Designing a nanobody against RusA

The target is the crossover junction endodeoxyribonuclease RusA from Moraxellaceae.

Target sequence: MSEKLIFSEVLPFPPSVNKYWRMGKTWDGKRVTHLSSEAKTFTKEVAVIVAKKAGTTYSAKRLKGEFILHPKTKTKIDIDNRLKGLLDAMQKAYLYADDEQFDEITIRRGSVIKGGSVEVRIWEI

Starting nanobody, numbered sequentially rather than by an antibody scheme: EVQLVESGGGVVQPGGSLRLSCVASRIDYRLDLMAWYRQTPGNQRDWLATILDDGSSTYADSVKGRFTVSRDNAKNTVYLQMNSLRPEDTALYYCRDYIDGYWGQGTLVTVSS

Here is the predicted structure of the unmutated complex.
């Protein structure tokens, strides 16, 4: 019934899911997935913003998310390609424990902004 | 795979002090953006403090002025100095790696009344 806004920030433009994770092997040969260089940079930027702005914001409840992607240029992008990396970075920043907590997600294309960005709003529901 | 390891917990009297440490299980894993949390039974983990790679820090209101997070990059270690401890600080204390999402096992702090 009533939704509680728990996070509202502008974040850097998320990397594409196609460039987010890399396959590798541990020293003992075990196959692993790890963050790409681009994804590590993004993850750190998100975590810094969360630490400075939201500090104490965490929810274990069901969530609703609204994300407005502002592309860097007029070049065509697939907006859904940016979602998984965004959700992963916010999870690592511990806004929530698991992206399975989202029951509703809206992602929209916004205007072109120099450098790109994403407007993020998250509610408990 | 990396495991974070907290240490330094124990039993102290109210008004006492403890210093917690957090290290990575692998010598080649550099600690970067780190935070401290604590948890009491039946409750969610509460954020306490975050330390950025430049050494700047932020704190929950409940611990400001009493707790200090710091790092020693030569030892690849993050610390939580806890002063003026109160019974409500009794909890399991965790460090968190924000880059790769690792947690430690926790170190228990008991402040006896």
């Amino acid at each position: 019934m009533s939704e509680k806004l728990i996070f509202s920030e502008v974040l850097p433009f998320p990397p594409s899911v196609n460039k987010y994770w890399r396959m590798g092997k541990t020293w003992d040969g075990k196959r692993v997935t790890h963050l790409s260089s681009e994804a590590k940079t993004f993850t750190k930027e998100v975590a810094v913003i969360v630490a400075k702005k939201a500090g104490t914001t965490y929810s274990a409840k069901r969530l609703k998310g609204e994300f407005i992607l502002h592309p860097k240029t007029k070049t065509k992008i697939d907006i859904d390609n940016r979602l998984k990396g965004l959700l992963d970075a916010m999870q690592k920043a511990y806004l929530y424990a698991d992206d399975e907590q989202f029951d509703e997600i809206t992602i929209r294309r916004g205007s072109v902004i120099k450098g790109g960005s994403v407007e993020v709003r998250i509610w408990e529901i | 795979e990396v495991q974070l390891v907290e240490s330094g917990g124990g039993v102290v009297q109210p008004g006492g002090s403890l210093r917690l440490s957090c290290v990575a299980s692998r010598i080649d894993y550099r600690l970067d953006l780190m935070a401290w949390y604590r948890q009491t039974p039946g409750n969610q983990r509460d954020w306490l403090a975050t330390i950025l790679d430049d050494g700047s820090s932020t704190y929950a209101d409940s611990v400001k002025g009493r707790f200090t997070v710091s790092r020693d990059n030569a030892k690849n270690t993050v610390y939580l100095q806890m002063n003026s401890l109160r019974p409500e600080d009794t909890a399991l204390y965790y460090c968190r790696d924000y880059i790769d999402g690792y947690w430690g096992q926790g170190t228990l702090v008991t402040v006896s009344s």

All structures and effects of sequence changes described here are inferred from computed predictions, not measured.

Round 1. Is the variant with D32I, T58F, R96D and D100E predicted to be a weaker or stronger partner for the target? Result: Much weaker, it appears. In the parent, the starting design, Asp32 in CDR1 forms a salt bridge with target Lys44. Arg96 in CDR3 hydrogen-bonds to the target backbone at Gln91 and Lys92 and lies against Tyr94, while binder Thr58 and Asp100 only graze the surface. Isoleucine cannot form that salt bridge, nor aspartate donate those hydrogen bonds, but the variant has no reliable pose to confirm a cause.

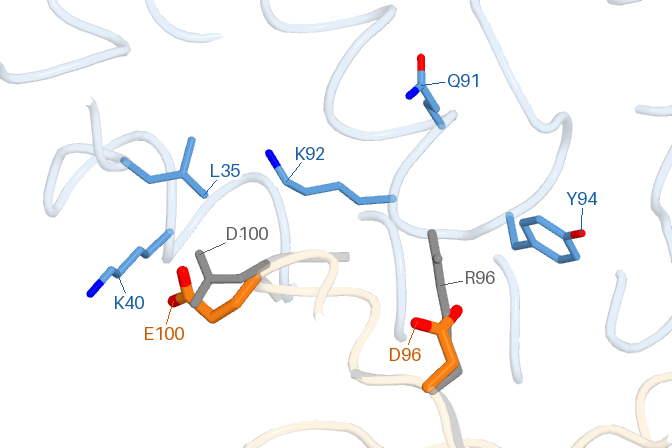
R96D and D100E on the earlier design's pose near target Lys40, Gln91, Lys92 and Tyr94, with old side chains gray, new ones orange and target residues blue. Dashes in these pictures mark polar contacts in a single prediction; the description keeps to bonds found in a majority of the models.

Round 2. Are D32W and T50F harmful or helpful to the modelled complex? Result: Harmful. Binder Trp32 lies along target Lys40 and Lys44 but gives up the salt bridge. In CDR2, Phe50 meets target Ala47 and Val48 where threonine met Ala51, and several other contacts rearrange. The added aromatic bulk may not make up for the lost charge pair.

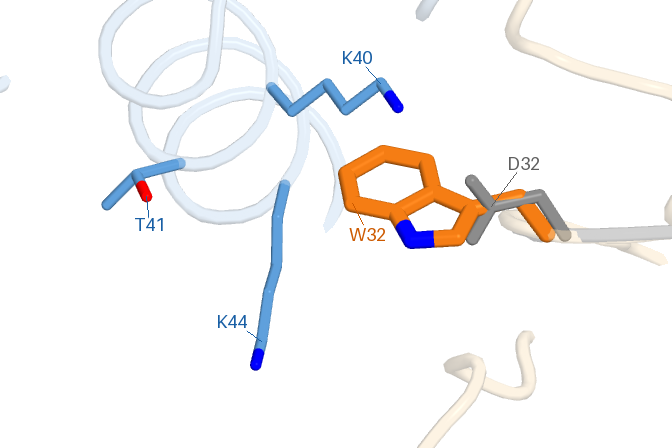
D32W near target Lys40, Thr41 and Lys44, with the old binder laid onto the new pose.

Round 3. Would Y98F be expected to hurt the binder's grip on the target? Result: Yes, it should weaken binding. Tyr98 in CDR3 rests on target Ala47 and Ala93, bridging two helices. Phenylalanine keeps only Ala47, and binder Leu33 loses target Val48. Since only a hydroxyl is removed, that group probably helps fill the site or position the ring.

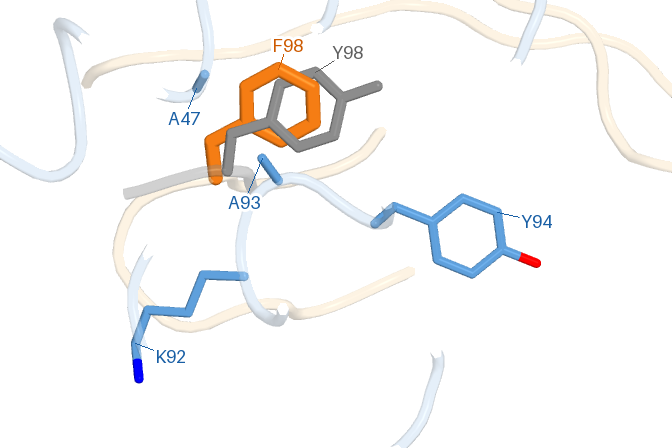
Y98F beside target Ala47, Lys92, Ala93 and Tyr94.

Round 4. Do D32E, D53E, S57T and T58Y make a weaker or stronger predicted partner? Result: Stronger, it appears, and this variant becomes the parent. Glu32, one carbon longer than aspartate, keeps the salt bridge to target Lys44 and also reaches Lys40. In CDR2, Glu53 still pairs with Lys44, and Thr57, like the serine before it, makes no lasting contact. Binder Tyr58 lies against target Lys52, where threonine only brushed Ala51. The wider charge pairing and the ring against a lysine's hydrocarbon stem are both plausible contributors.

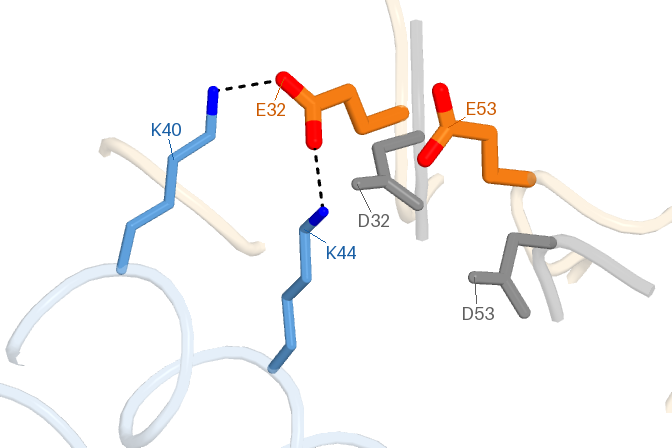
D32E and D53E with target Lys40 and Lys44.

Round 5. Are E53Y and R96H harmful or helpful to the predicted complex? Result: Very harmful. Binder Tyr53 loses the salt bridge to target Lys44 and finds no steady contact in its place. His96 keeps the hydrogen bond to the target's Lys92 backbone but lets go of Gln91 and Tyr94, although framework Arg45 now touches Tyr94. Both positions give something up, so this round alone cannot apportion the loss.

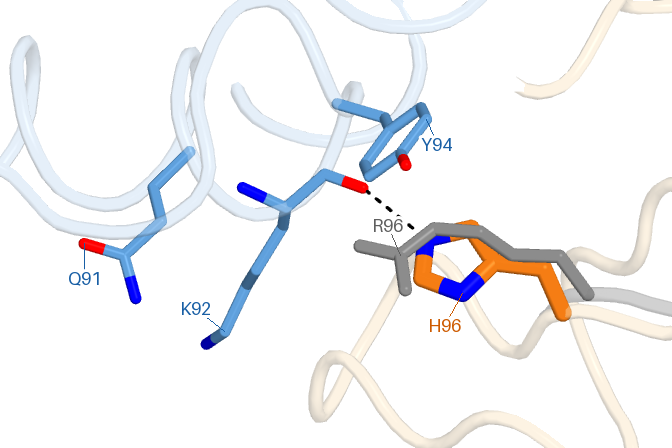
R96H near target Gln91, Lys92 and Tyr94.

Round 6. Would T50P hurt the binder's modelled grip? Result: Yes, it would weaken it. Binder Pro50 touches target Ala51 just as threonine does, and binder Tyr58 gains contact with that alanine too, so the contacts do not explain the decline. Proline restricts the backbone and lacks an amide hydrogen, which may unsettle the start of CDR2.

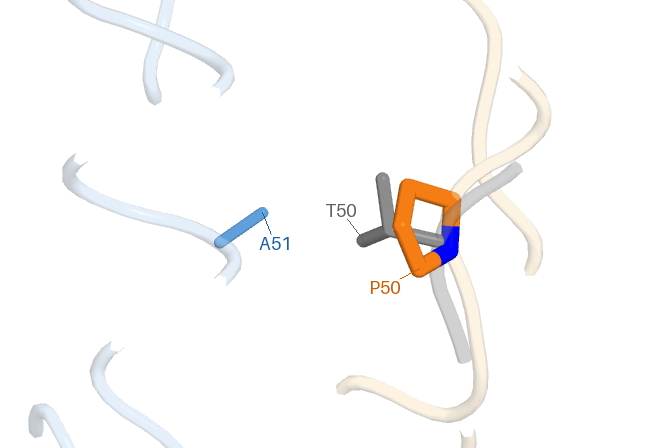
T50P next to target Ala51.

Round 7. Is the variant with E32L, L33F, R96Y and I99R predicted to be a weaker or stronger partner? Result: Far weaker. In the parent, Glu32 pairs with target Lys40 and Lys44, Ile99 leans on those same lysines, Leu33 meets Lys44 and Ala47, and Arg96 bonds to the Gln91 and Lys92 backbone. No dependable pose emerges for the variant. Removing an acid and adding an arginine beside the lysines could be unfavorable, as could crowding from the new rings.

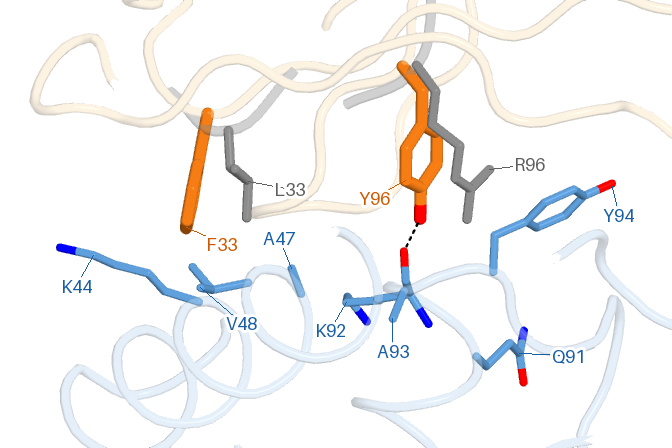
R96Y and L33F among target Lys44, Ala47, Val48, Gln91, Lys92, Ala93 and Tyr94.

Round 8. Is Y58K harmful or helpful to the computed complex? Result: Harmful. The binder's tyrosine lies against target Lys52, whereas the new lysine touches Val48 and brings its own positive charge close to Lys52. Repulsion, together with the loss of the ring's broad surface, is the likely cost.

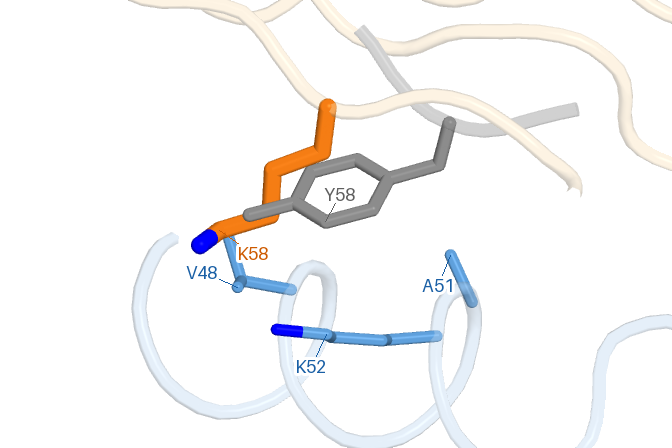
Y58K near target Val48, Ala51 and Lys52.

Round 9. Would T50L, Y58F, I99K and D100G be expected to hurt the binder's grip? Result: Yes, binding should weaken. The pose shifts. Binder Leu50 spreads from target Ala51 onto Ala47 and Val48, and Phe58 moves from Lys52 to Lys44 and Val48. Position 99 leaves target Lys40 and Lys44 for Tyr94, and Gly100 loses aspartate's faint contacts. Binder Glu32 and Glu53 both lose their salt bridges to Lys44, and Arg96 its bond to Gln91. These polar losses may outweigh the added nonpolar contact.

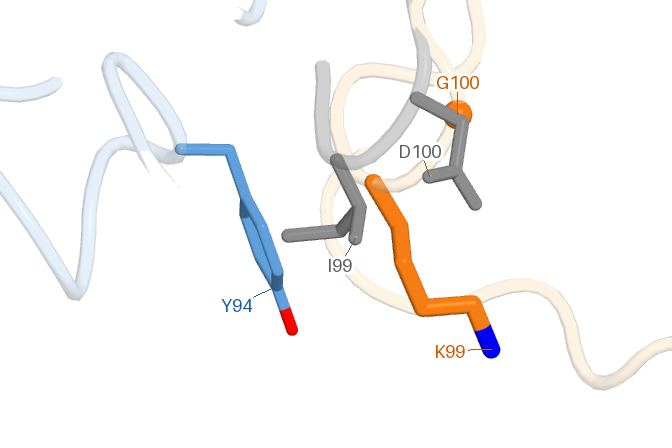
I99K and D100G with target Tyr94, the old binder laid onto the new pose.

Round 10. Is the L33A variant a weaker or stronger predicted partner? Result: Stronger, it appears, so Ala33 is carried forward. This CDR1 position gives up target Ala47 while staying against Lys44. Elsewhere, the backbone of binder Ile99 gains a hydrogen bond to target Lys92, and binder Arg45 meets Tyr94. A smaller side chain may let the rest of the binder settle more closely, so a lost contact need not be a setback.

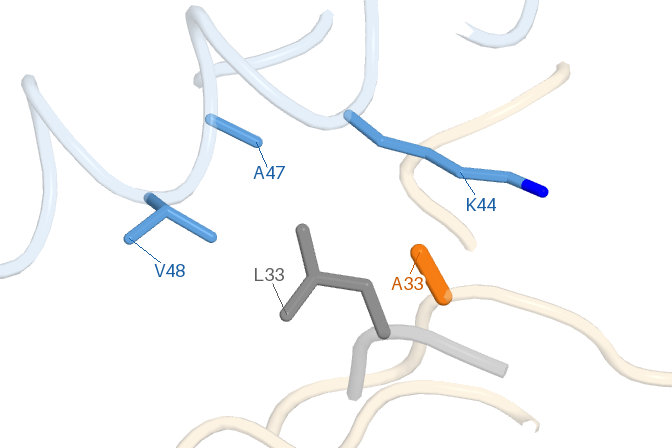
L33A beside target Lys44, Ala47 and Val48.

Round 11. Is G101H harmful or helpful to the modelled complex? Result: Very harmful. Gly101 in CDR3 only skims target Lys92, while histidine presses against it. However, the hydrogen bonds from binder Arg96 to target Gln91 and from the Ile99 backbone to Lys92 disappear. The loop probably needs glycine's small size or backbone freedom to keep those bonds aligned.

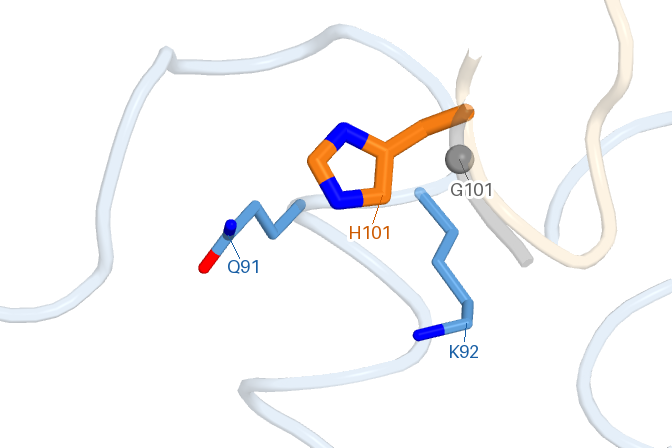
G101H near target Gln91 and Lys92.

Round 12. Would L52F and G101Q hurt the binder's predicted grip? Result: Yes, severely. In CDR2, Phe52 keeps leucine's contact with target Val48 and adds Lys44. Binder Gln101 hydrogen-bonds to target Gln91 and touches Lys92. Yet binder Glu32 loses its salt bridge to Lys44 and its close fit against Lys40, and Glu53 no longer nestles against Lys44. The ring may disturb that charged cluster, though round 11 suggests that replacing Gly101 could be costly by itself.

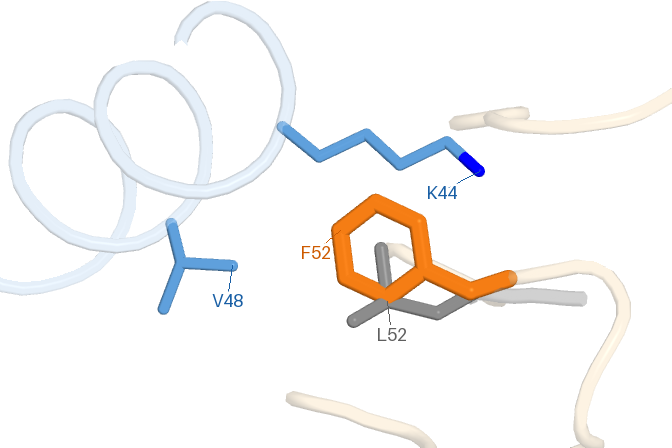
L52F with target Lys44 and Val48.

Round 13. Do R26N and L52R make a weaker or stronger predicted partner? Result: Weaker, it appears. Binder Arg26 in CDR1 only brushes target Thr26 and Trp27, and asparagine has no lasting contact. Binder Arg52 trades leucine's fit on target Val48 for glancing contacts with Val48 and Lys44, and framework Trp47 loses target Gly55. A positive side chain seems ill suited to a nonpolar spot beside a lysine, though its effect is not isolated.

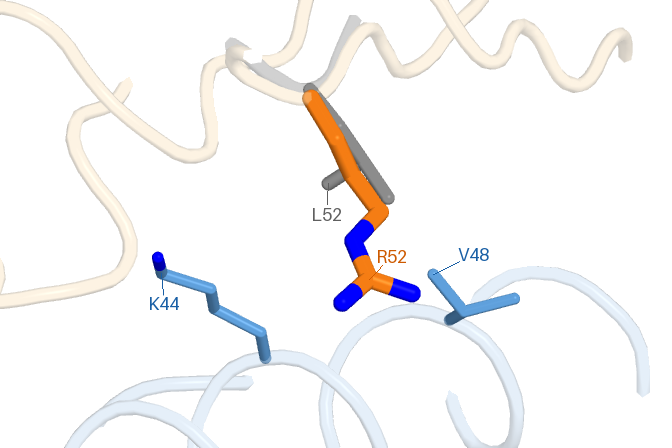
L52R near target Lys44 and Val48.

Round 14. Are R26K, D28V, Y98S and I99L harmful or helpful to the computed complex? Result: Harmful. Binder positions 26 and 28 lose their faint contacts around target Trp27. Ser98 only grazes target Thr43, Ala47 and Lys92, where tyrosine covered Ala47 and Ala93. Leu99 adds target Leu35 and Thr43 to Lys40 and Lys44, but lacks the backbone hydrogen bond to Lys92. Losing that bond and the tyrosine ring may matter most.

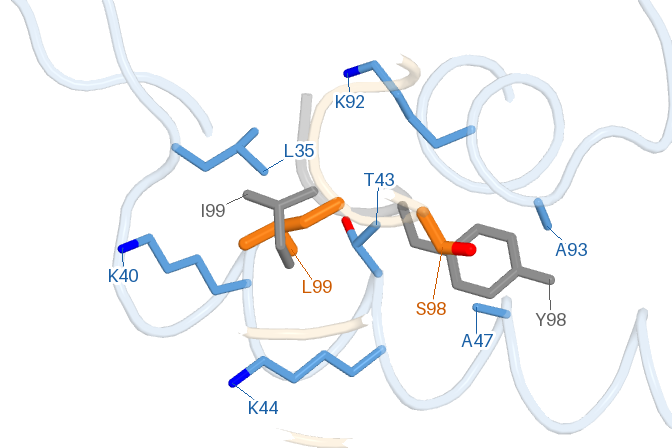
I99L and Y98S among target Leu35, Lys40, Thr43, Lys44, Ala47, Lys92 and Ala93.

Round 15. Would E53D and R96H be expected to hurt the binder's grip? Result: No, they should improve it, and both pass into the new parent. Binder Asp53 keeps the salt bridge to target Lys44, with less side-chain contact than glutamate. His96 retains the bond to the target's Lys92 backbone while giving up Gln91 and Tyr94. The contacts do not explain the gain. R96H also appeared in round 5, so the decline there more likely came from losing the acid at 53, although Ala33 is now present too.

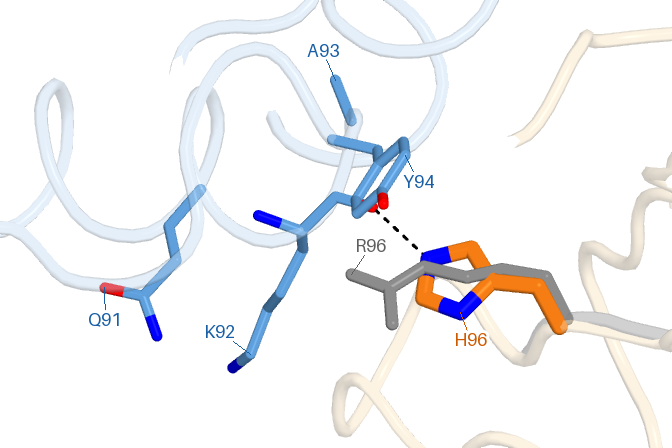
R96H beside target Gln91, Lys92, Ala93 and Tyr94.

Round 16. Is the variant with D53E and Y98E predicted to be a weaker or stronger partner? Result: Much weaker. Binder Glu53 keeps the salt bridge and again lies along target Lys44. Glu98 touches target Ala47 but not Ala93, and binder Glu32, Ala33 and Asp46 lose their snug contacts with target Lys40, Lys44 and Thr56, respectively. Earlier parents carried Glu53, so suspicion falls on Y98E, which puts a charge against a nonpolar surface.

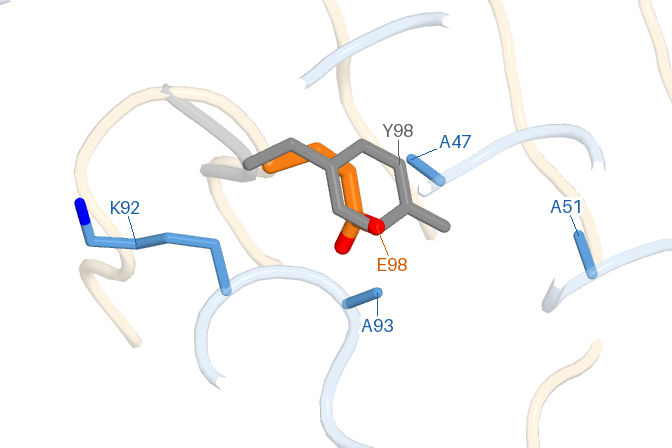
Y98E near target Ala47, Ala51, Lys92 and Ala93.

Round 17. Are L52G and Y58R harmful or helpful to the predicted complex? Result: Very harmful. In the parent, Leu52 and Tyr58 both cover target Val48, and the tyrosine also meets Lys52. The variant cannot be placed with any certainty. Glycine would leave a gap over the valine, and arginine could repel target Lys52, as lysine seemed to in round 8.

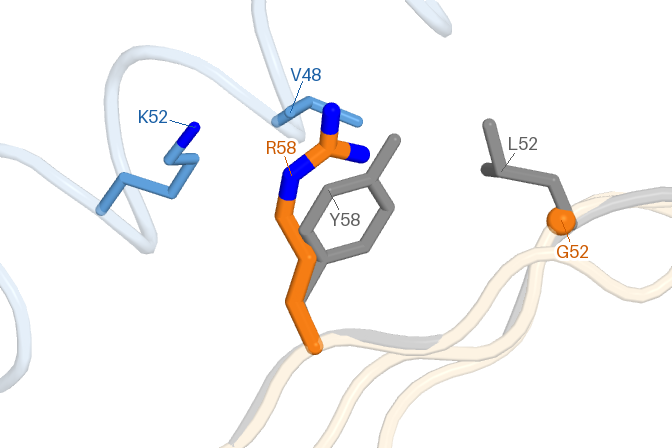
Y58R and L52G near target Val48 and Lys52, with the variant laid onto the earlier design's pose.

Round 18. Would A33V and Y98L hurt the binder's modelled grip? Result: Yes, greatly. Binder Val33 still touches target Lys44, and Leu98 still reaches Ala47 and Ala93. Elsewhere, binder Trp47 gains target Ala54 and Ile99 gains Thr43, but Glu32 loses its Lys44 salt bridge and its fit against Lys40, and framework Gln44 loses its hydrogen bond to the target's Thr56 backbone. Extra bulk at 33 or a different shape at 98 may tilt the binder, even though each touches the same residues as before.

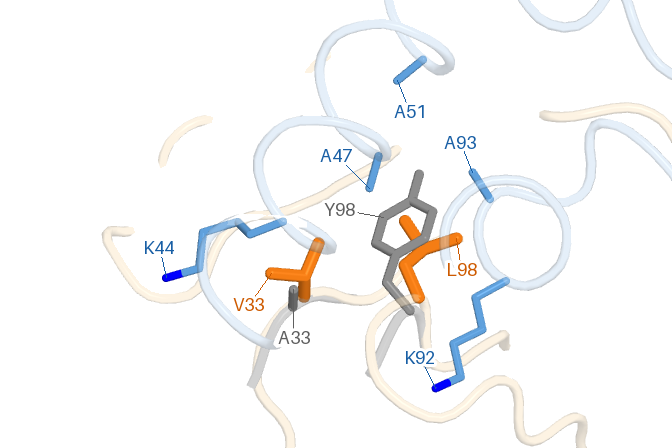
Y98L and A33V among target Lys44, Ala47, Ala51, Lys92 and Ala93.

The best design is the one from round 15, which differs from the start by D32E, L33A, S57T, T58Y and R96H. It is predicted to be a far better partner than the starting nanobody, with a confidently modelled interface.

Final sequence: EVQLVESGGGVVQPGGSLRLSCVASRIDYRLEAMAWYRQTPGNQRDWLATILDDGSTYYADSVKGRFTVSRDNAKNTVYLQMNSLRPEDTALYYCHDYIDGYWGQGTLVTVSS

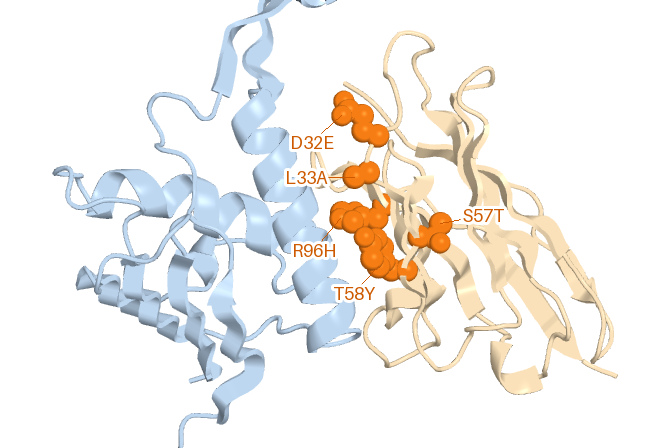
The whole final complex, with the target pale blue, the binder pale orange and side chains that differ from the start as orange spheres.

The predictions favor a binder that meets the target's helical lysines with acids: glutamate at 32 for Lys40 and Lys44, and aspartate or glutamate at 53 for Lys44. They favor uncharged cover for the neighboring surface, with Leu52 on target Val48, binder Tyr58 across Val48 and Lys52, and Tyr98 across Ala47 and Ala93. Small residues suit binder positions 33 and 101, where alanine and glycine appear to leave room for a close fit.

In CDR3, the favored design hydrogen-bonds to target Lys92 through His96 and the backbone of Ile99, whose side chain rests on Lys40 and Lys44. The framework completes the interface: binder Tyr37, Arg45 and Trp103 surround target Tyr94, while Gln44, Asp46 and Trp47 meet the target from Ala51 to the loop bearing Gly55, Thr56 and Tyr58.

The predictions disfavor positive charge at binder position 58, proline at 50, a histidine in place of Gly101, and even the removal of Tyr98's hydroxyl. Less directly, from combined substitutions, they argue against losing the acids at 32 and 53, replacing Thr50 or Leu52, and placing positive charge at 99. Above all, they discourage extra contact that comes at the expense of the salt bridges and backbone hydrogen bonds.